# Reshaping a minibinder against an ABM domain-containing protein

The starting design was a 65-residue helical minibinder, lying across a helical patch and a neighbouring strand of its target, an ABM domain-containing protein. All structures and binding outcomes here are computational predictions, and none has been measured.

Target sequence: MTLKQPVTHLAFIRASSGRSAELGARLRDLLEPSLRTPGCLSFTVQRSQADADLWLLSGSWQDQQAMSGYFASPTLEVFGELVQAQVVSSLDLHTFD

Starting binder: RRFNREYKIGIDPITLRILYESPGRRQLVVQMVILAARREGEELTEEEAEEVAREIYEEYLREQQ

Predicted structure:
Amino acid sequence: MTLKQPVTHLAFIRASSGRSAELGARLRDLLEPSLRTPGCLSFTVQRSQADADLWLLSGSWQDQQAMSGYFASPTLEVFGELVQAQVVSSLDLHTFD
Amino acid sequence: RRFNREYKIGIDPITLRILYESPGRRQLVVQMVILAARREGEELTEEEAEEVAREIYEEYLREQQ
């Protein structure tokens, strides 16, 4: 049985050439739904100061179960759409406890 | 078509297990496989990417033994 403890995910998301503004808009659309998701402690979307194509999406959750439930939610369908439309060129996902 | 088994999907094995073992989360892994394949010059269908994701996951499970 996993002890309840906060967990964090960081997603480093790279836009395809010329698609950064579109990516940012789609990622920022995730803010309100994510913050309303049960167990969400924080959720942010930021663009790299040095690299306009690189975005950081991060969220912290009250426990592993809350984060795992979020990853299963319809909100994440946005990533599939962005990949299929070739708006995203890479995604690196890391989790922390 | 034979796929490169060393796709770098941008996810560590523990996070991969967490995502893959939940049904809705499998789709995210599938999309990450598609992205990794494009970096190698290959375009996978979702069905092909699902097969690759399963092979990566099963290899991870075998290495845990």

The binder's second helix supplied most of the interface, with Gln31, Ile34, Leu35 and Arg38 surrounding target Val83. From the first helix, Leu19 rested on target Phe71 and Thr15 met target Leu93 and Thr95. Binder Gly10, in a loop, made a backbone-to-backbone hydrogen bond with target Leu93.

Every swap was made in the binder, on the best design so far, called the baseline.

## Variant 1

Swapping Gln31 to Asp left predicted binding about the same, and the baseline stood. Glutamine had touched target Gly80 and Val83 and hydrogen-bonded to Gln84. The shorter aspartate reached only Val83. Either that bond mattered little, or a new one from binder Arg25 to the target's Ser73 backbone compensated.

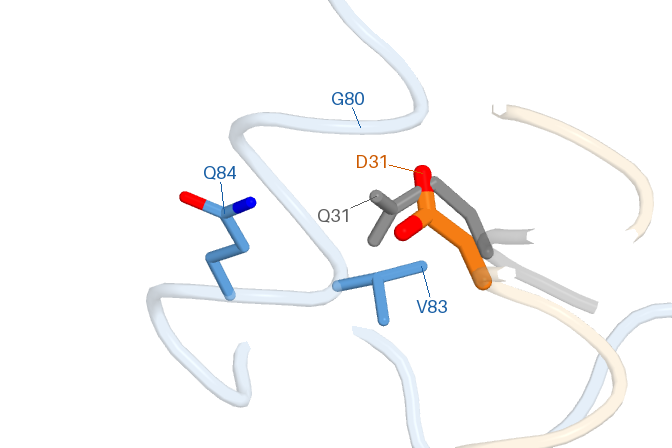
Gln31 to Asp, with the old side chain gray, the new one orange, and target Gly80, Val83 and Gln84 blue. These views use one predicted model apiece and draw its polar contacts as dashes; the description keeps to bonds found in a majority of the models.

## Variant 2

Leu19 to Met, Gln31 to Leu and Leu35 to Ile together came out ahead in the prediction and became the baseline. Leu31 gave up the bond to target Gln84 but added Phe79, plausibly suiting this greasy patch. Met19 shifted from target Phe71 to Leu93, while Ile35 traded target Val88 and Ser89 for Leu91. This comparison alone could not divide the credit.

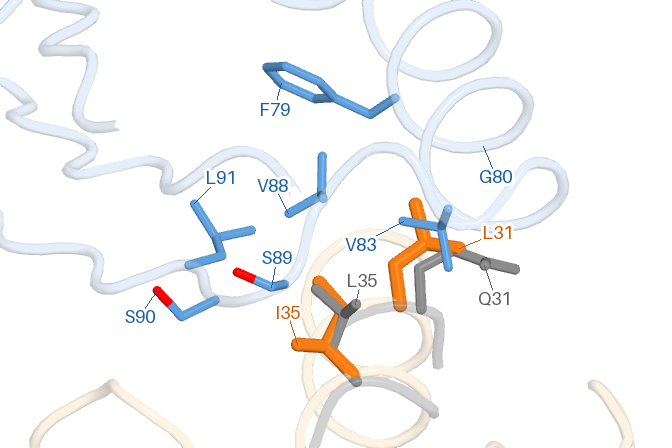
Leu35 to Ile and Gln31 to Leu, near target Phe79, Val83 and Leu91.

## Variant 3

With Leu28 to Met, Arg38 to Tyr and Glu43 to Asp, the design was predicted to bind far worse. No reliable placement emerged. Leu28 had lain against target Phe71 and Leu76, and Arg38 had hydrogen-bonded to the target's Val83 backbone. Disturbing either could have been costly.

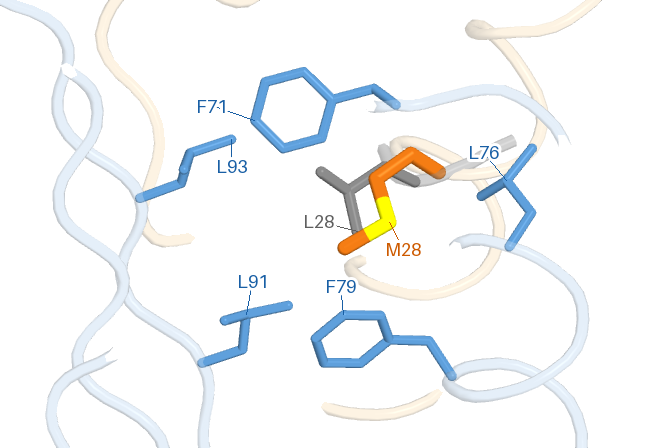
Leu28 to Met, near target Phe71, Leu76 and Phe79.

## Variant 4

Tyr60 to Ala came out behind in the prediction. Neither residue, in the third helix, made consistent target contact, yet binder Thr15, Ile35 and Arg39 lost contacts along the target strand. The ring may have supported the binder's own fold.

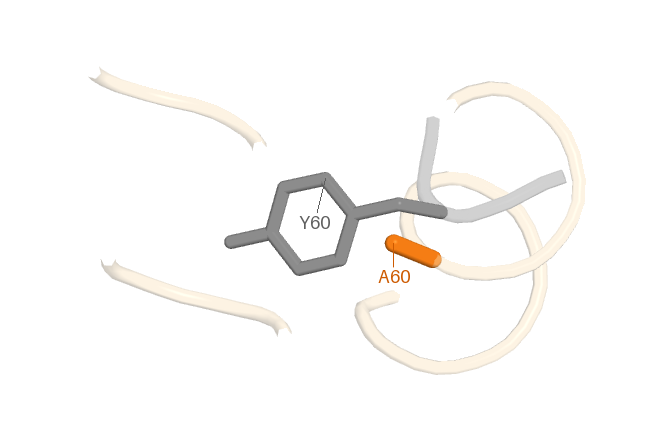
Tyr60 to Ala, with no target residue close enough to draw.

## Variant 5

Returning Met19 to Leu worsened predicted binding, so methionine stayed. Leucine touched target Phe71 as well as Leu93, but hydrogen bonds from binder Ser22 and Arg39 disappeared. Flexible, unbranched methionine may have let the first helix settle more comfortably.

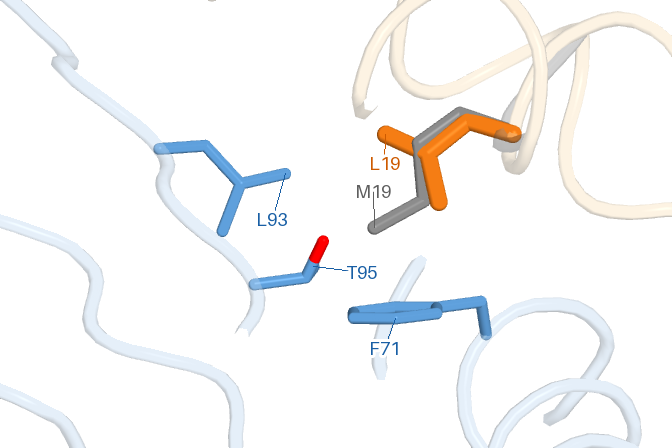
Met19 to Leu, beside target Phe71, Leu93 and Thr95.

## Variant 6

Reverting Leu31 to Gln put the design far behind in the prediction. Glutamine kept target Val83 but lost Phe79 and Gly80, and binder Gln27 and Leu28 came away from target Leu76 and Phe71, respectively. This isolated leucine's value and suggested that a hydrophobic side chain here seated the second helix.

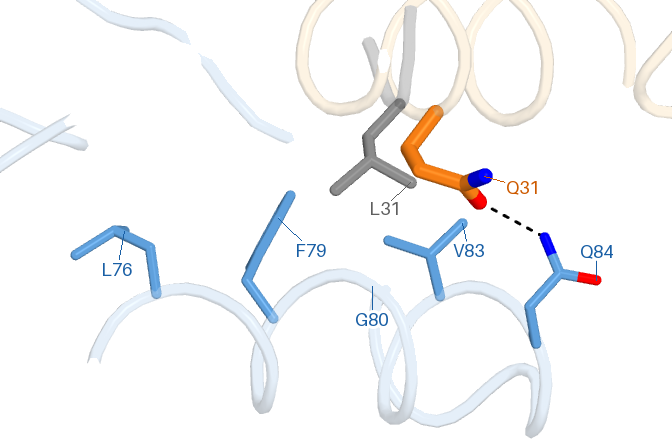
Leu31 to Gln, facing target Phe79, Gly80 and Val83.

## Variant 7

The combination of Ile11 to Leu, Thr15 to Glu and Gly24 to Arg was predicted to bind far worse. Leu11 gained packing with target Leu93, while Arg24 only grazed the target around Phe71. Glu15 still hydrogen-bonded to target Thr95 but lost threonine's packing against Leu93 and Thr95. A long, charged side chain may have fitted poorly there, though it was not tested alone.

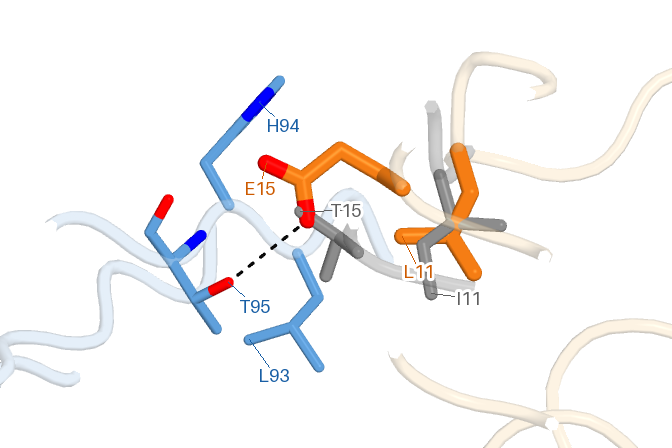
Thr15 to Glu and Ile11 to Leu, along target Leu93, His94 and Thr95.

## Variant 8

Gly10 to Trp fell far behind in the prediction, and the complex could not be modelled reliably. Glycine allows backbone shapes that other residues resist, so bulky tryptophan may have distorted or crowded the loop's pairing with target Leu93.

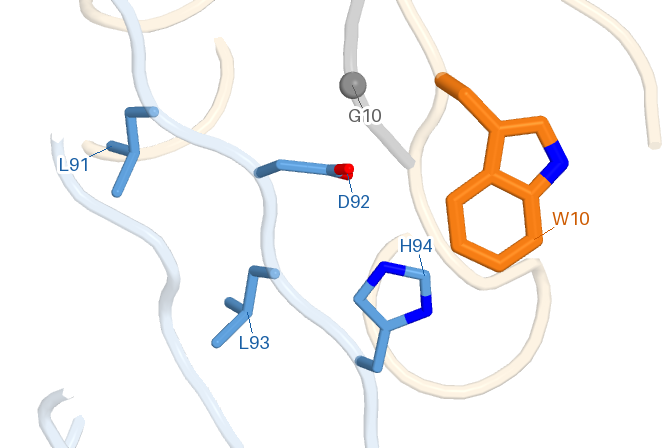
Gly10 to Trp, beside target Leu91, Asp92, Leu93 and His94.

## Variant 9

Predicted binding worsened with Arg25 to His, Gln27 to Ile and Leu28 to Phe. His25 hydrogen-bonded to the target backbone at Ser68 instead of Met67, Ile27 lost target Leu76, and Phe28 exchanged target Phe71 for Phe79. Extra hydrophobicity along this helix apparently was not enough.

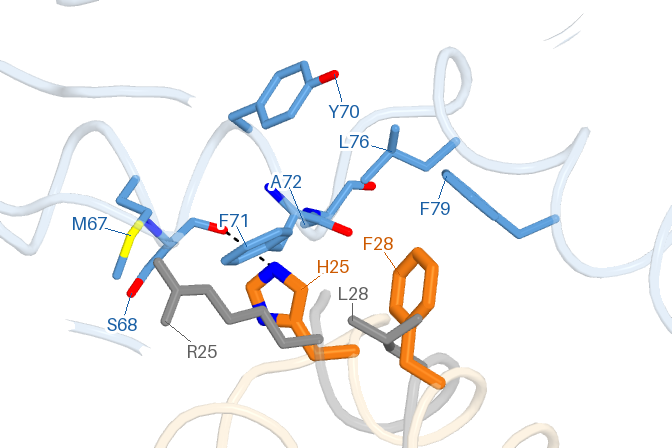
Arg25 to His and Leu28 to Phe, near target Ser68, Phe71, Leu76 and Phe79.

## Variant 10

The Arg25 to Gly variant was predicted to bind better and became the baseline. Arginine, early in the second helix, had touched target Met67, Ser68 and Phe71 and hydrogen-bonded to the Met67 backbone. Glycine merely brushed Phe71. The lost contacts do not explain the gain, though removing a large charged group may have eased crowding.

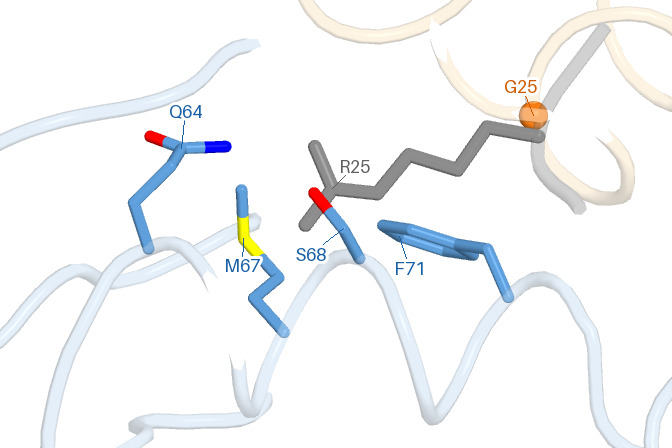
Arg25 to Gly, near target Met67, Ser68 and Phe71.

## Variant 11

Met19 to Asn, Ser22 to Thr and Glu43 to Tyr came out behind in the prediction. Met19, which by now lay against target Phe71 and Leu93, gave way to a short polar residue making only glancing contacts, a plausible cause. Thr22 settled against target Ser68, and position 43 stayed peripheral.

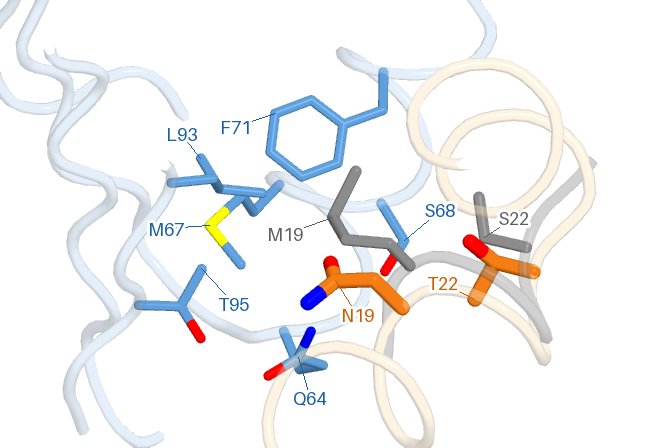
Met19 to Asn and Ser22 to Thr, near target Ser68, Phe71 and Leu93.

## Variant 12

Combining Leu31 to Asp, Ile35 to Val and Arg39 to Leu made predicted binding far worse. Asp31 lost target Phe79 and Gly80, echoing variant 6, and the smaller Val35 no longer reached target Val88. Position 39 remained marginal. Thinner hydrophobic cover around target Val83 probably contributed.

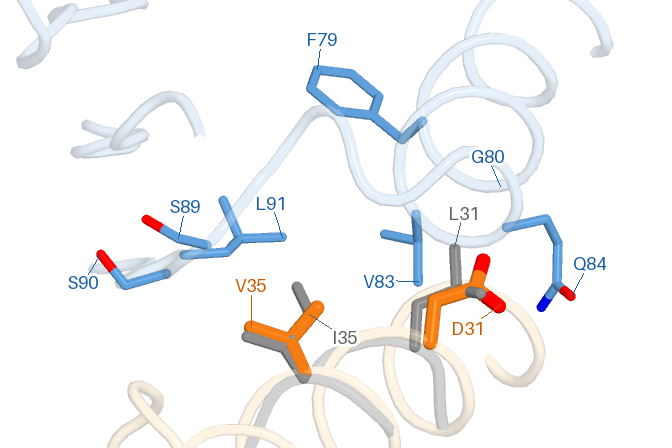
Ile35 to Val and Leu31 to Asp, facing target Phe79, Val83 and Ser90.

## Variant 13

Ser22 to Met came out about level in the prediction and was not kept. Serine had skimmed target Ser68, whereas methionine stretched from the loop to target Gln64, Ser68 and Phe71. Binder Thr15 meanwhile lost its packing with target Leu93 and its bond to Thr95, perhaps cancelling the benefit.

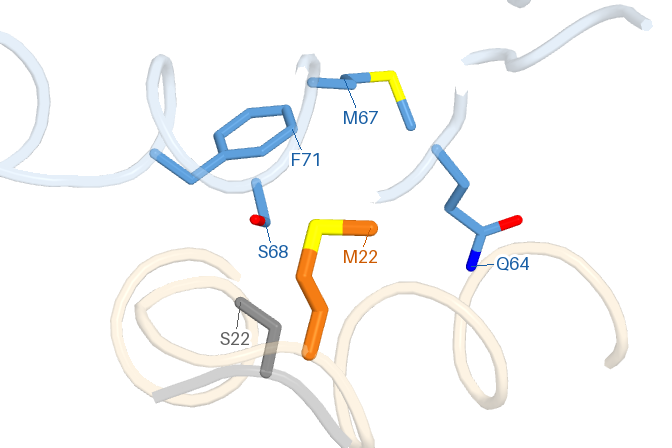
Ser22 to Met, beside target Gln64, Ser68 and Phe71.

## Variant 14

A variant carrying Ile11 to Trp, Ile35 to Phe and Glu43 to His was predicted to bind far worse. It gave no trustworthy bound structure. Positions 11 and 43 had been peripheral, but Ile35 had nestled among target Val83, Val88 and Ser90, where a ring may not have fitted.

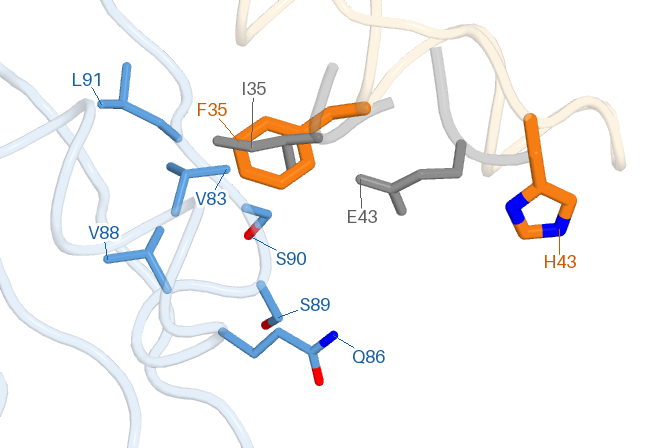
Ile35 to Phe and Glu43 to His, near target Val83, Gln86, Val88 and Ser90.

## Variant 15

Ile11 to Glu, Asp12 to Pro and Arg38 to Lys landed far behind in the prediction, with the binder's position unresolved. Proline could have strained the loop carrying Gly10, or lysine could have failed to reproduce arginine's bond to the target's Val83 backbone. The cause remained uncertain.

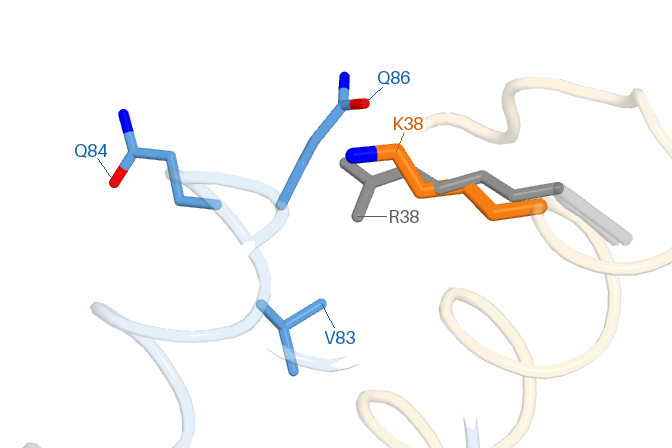
Arg38 to Lys, laid onto the earlier design's pose, near target Val83, Gln84 and Gln86.

## Variant 16

After Ile18 to Leu, Leu31 to Gln and Met32 to Lys, predicted binding was far worse. Gln31 again lost target Phe79. Lys32 hydrogen-bonded to the target's Leu91 backbone but left Leu93, and binder Gly10 lost its strand pairing. Position 18 remained marginal. Given variant 6, glutamine alone might explain the drop.

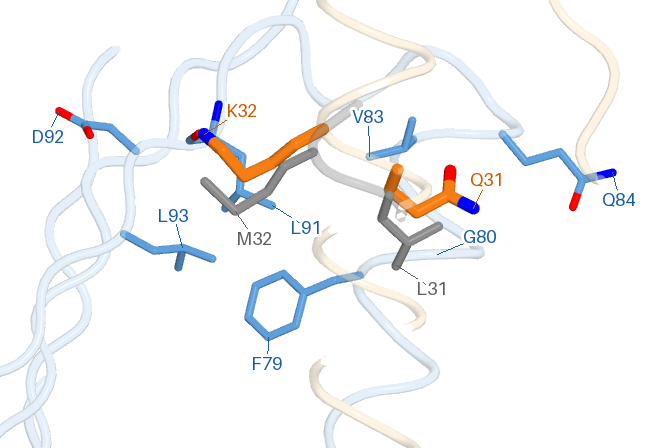
Leu31 to Gln and Met32 to Lys, facing target Phe79, Val83, Leu91 and Leu93.

## Variant 17

Arg17 to Glu, Tyr20 to Phe and Ser22 to Met came out ahead in the prediction, and all were kept. Met22 turned a light touch on target Ser68 into packing against Met67, Ser68 and Phe71. Positions 17 and 20 had no consistent target contact before or after. Since Met22 alone had been neutral, one or both probably helped indirectly, perhaps by adjusting the first helix.

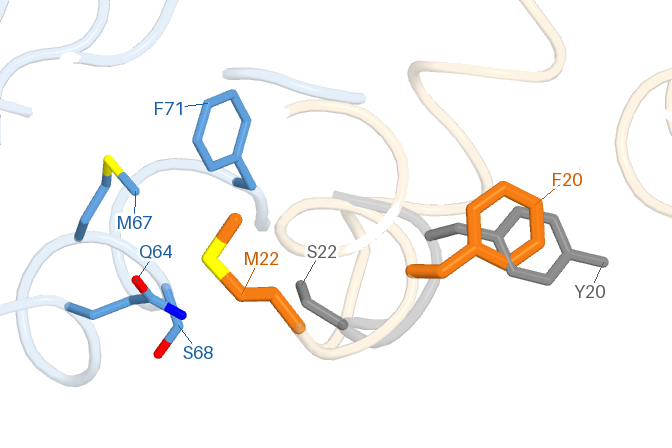
Ser22 to Met and Tyr20 to Phe, with target Met67, Ser68 and Phe71.

## Variant 18

With Met19 to Tyr, Gln27 to Tyr and Met32 to Ile, the design was predicted to bind far worse, and the baseline stood. No dependable arrangement was found. Both methionines had touched target Leu93, and Gln27 had met target Leu76. Rings and branching may have fitted these spaces poorly, but no swap was isolated.

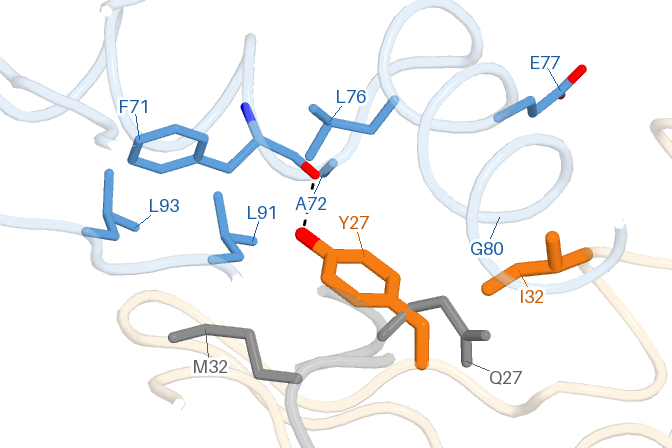
Gln27 to Tyr and Met32 to Ile, near target Leu76, Leu91 and Leu93.

## The final design

Variant 17 was the best overall, with a confidently modelled interface, and was predicted to bind far better than the start. It carried Arg17 to Glu, Leu19 to Met, Tyr20 to Phe, Ser22 to Met, Arg25 to Gly, Gln31 to Leu and Leu35 to Ile.

Final binder: RRFNREYKIGIDPITLEIMFEMPGGRQLVVLMVIIAARREGEELTEEEAEEVAREIYEEYLREQQ

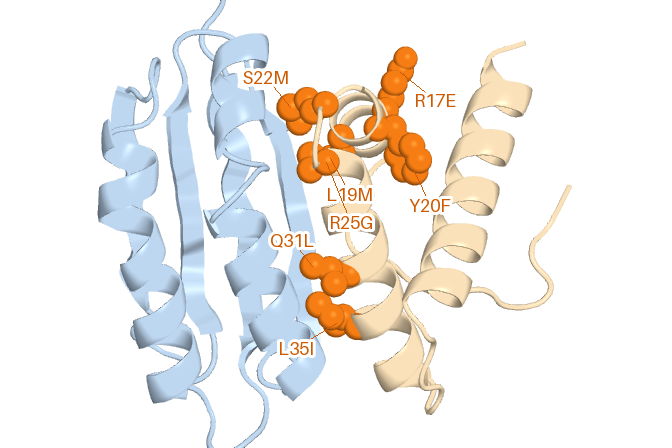
The final complex, with the target pale blue, the binder pale orange and side chains that differ from the start as orange spheres.

## What this target wants

The predictions favor a hydrophobic helix face over target Phe79, Val83 and Leu91. Binder Leu31 had the clearest support, accompanied by Leu28, Met32, Ile34 and Ile35, with Arg38 bonding to the target backbone at the edge. Around target Phe71, they favor flexible methionine at binder position 19, glycine over arginine at 25, and Met22 in combination with Glu17 and Phe20. Along the target strand, they favor keeping binder Gly10 and probably compact Thr15.

The predictions argue against polar residues at binder position 31, bulk at 10 and trimming Tyr60 despite its lack of target contact. Aromatics at 35 and replacements for Arg38 also look risky, although those were only tested alongside other swaps.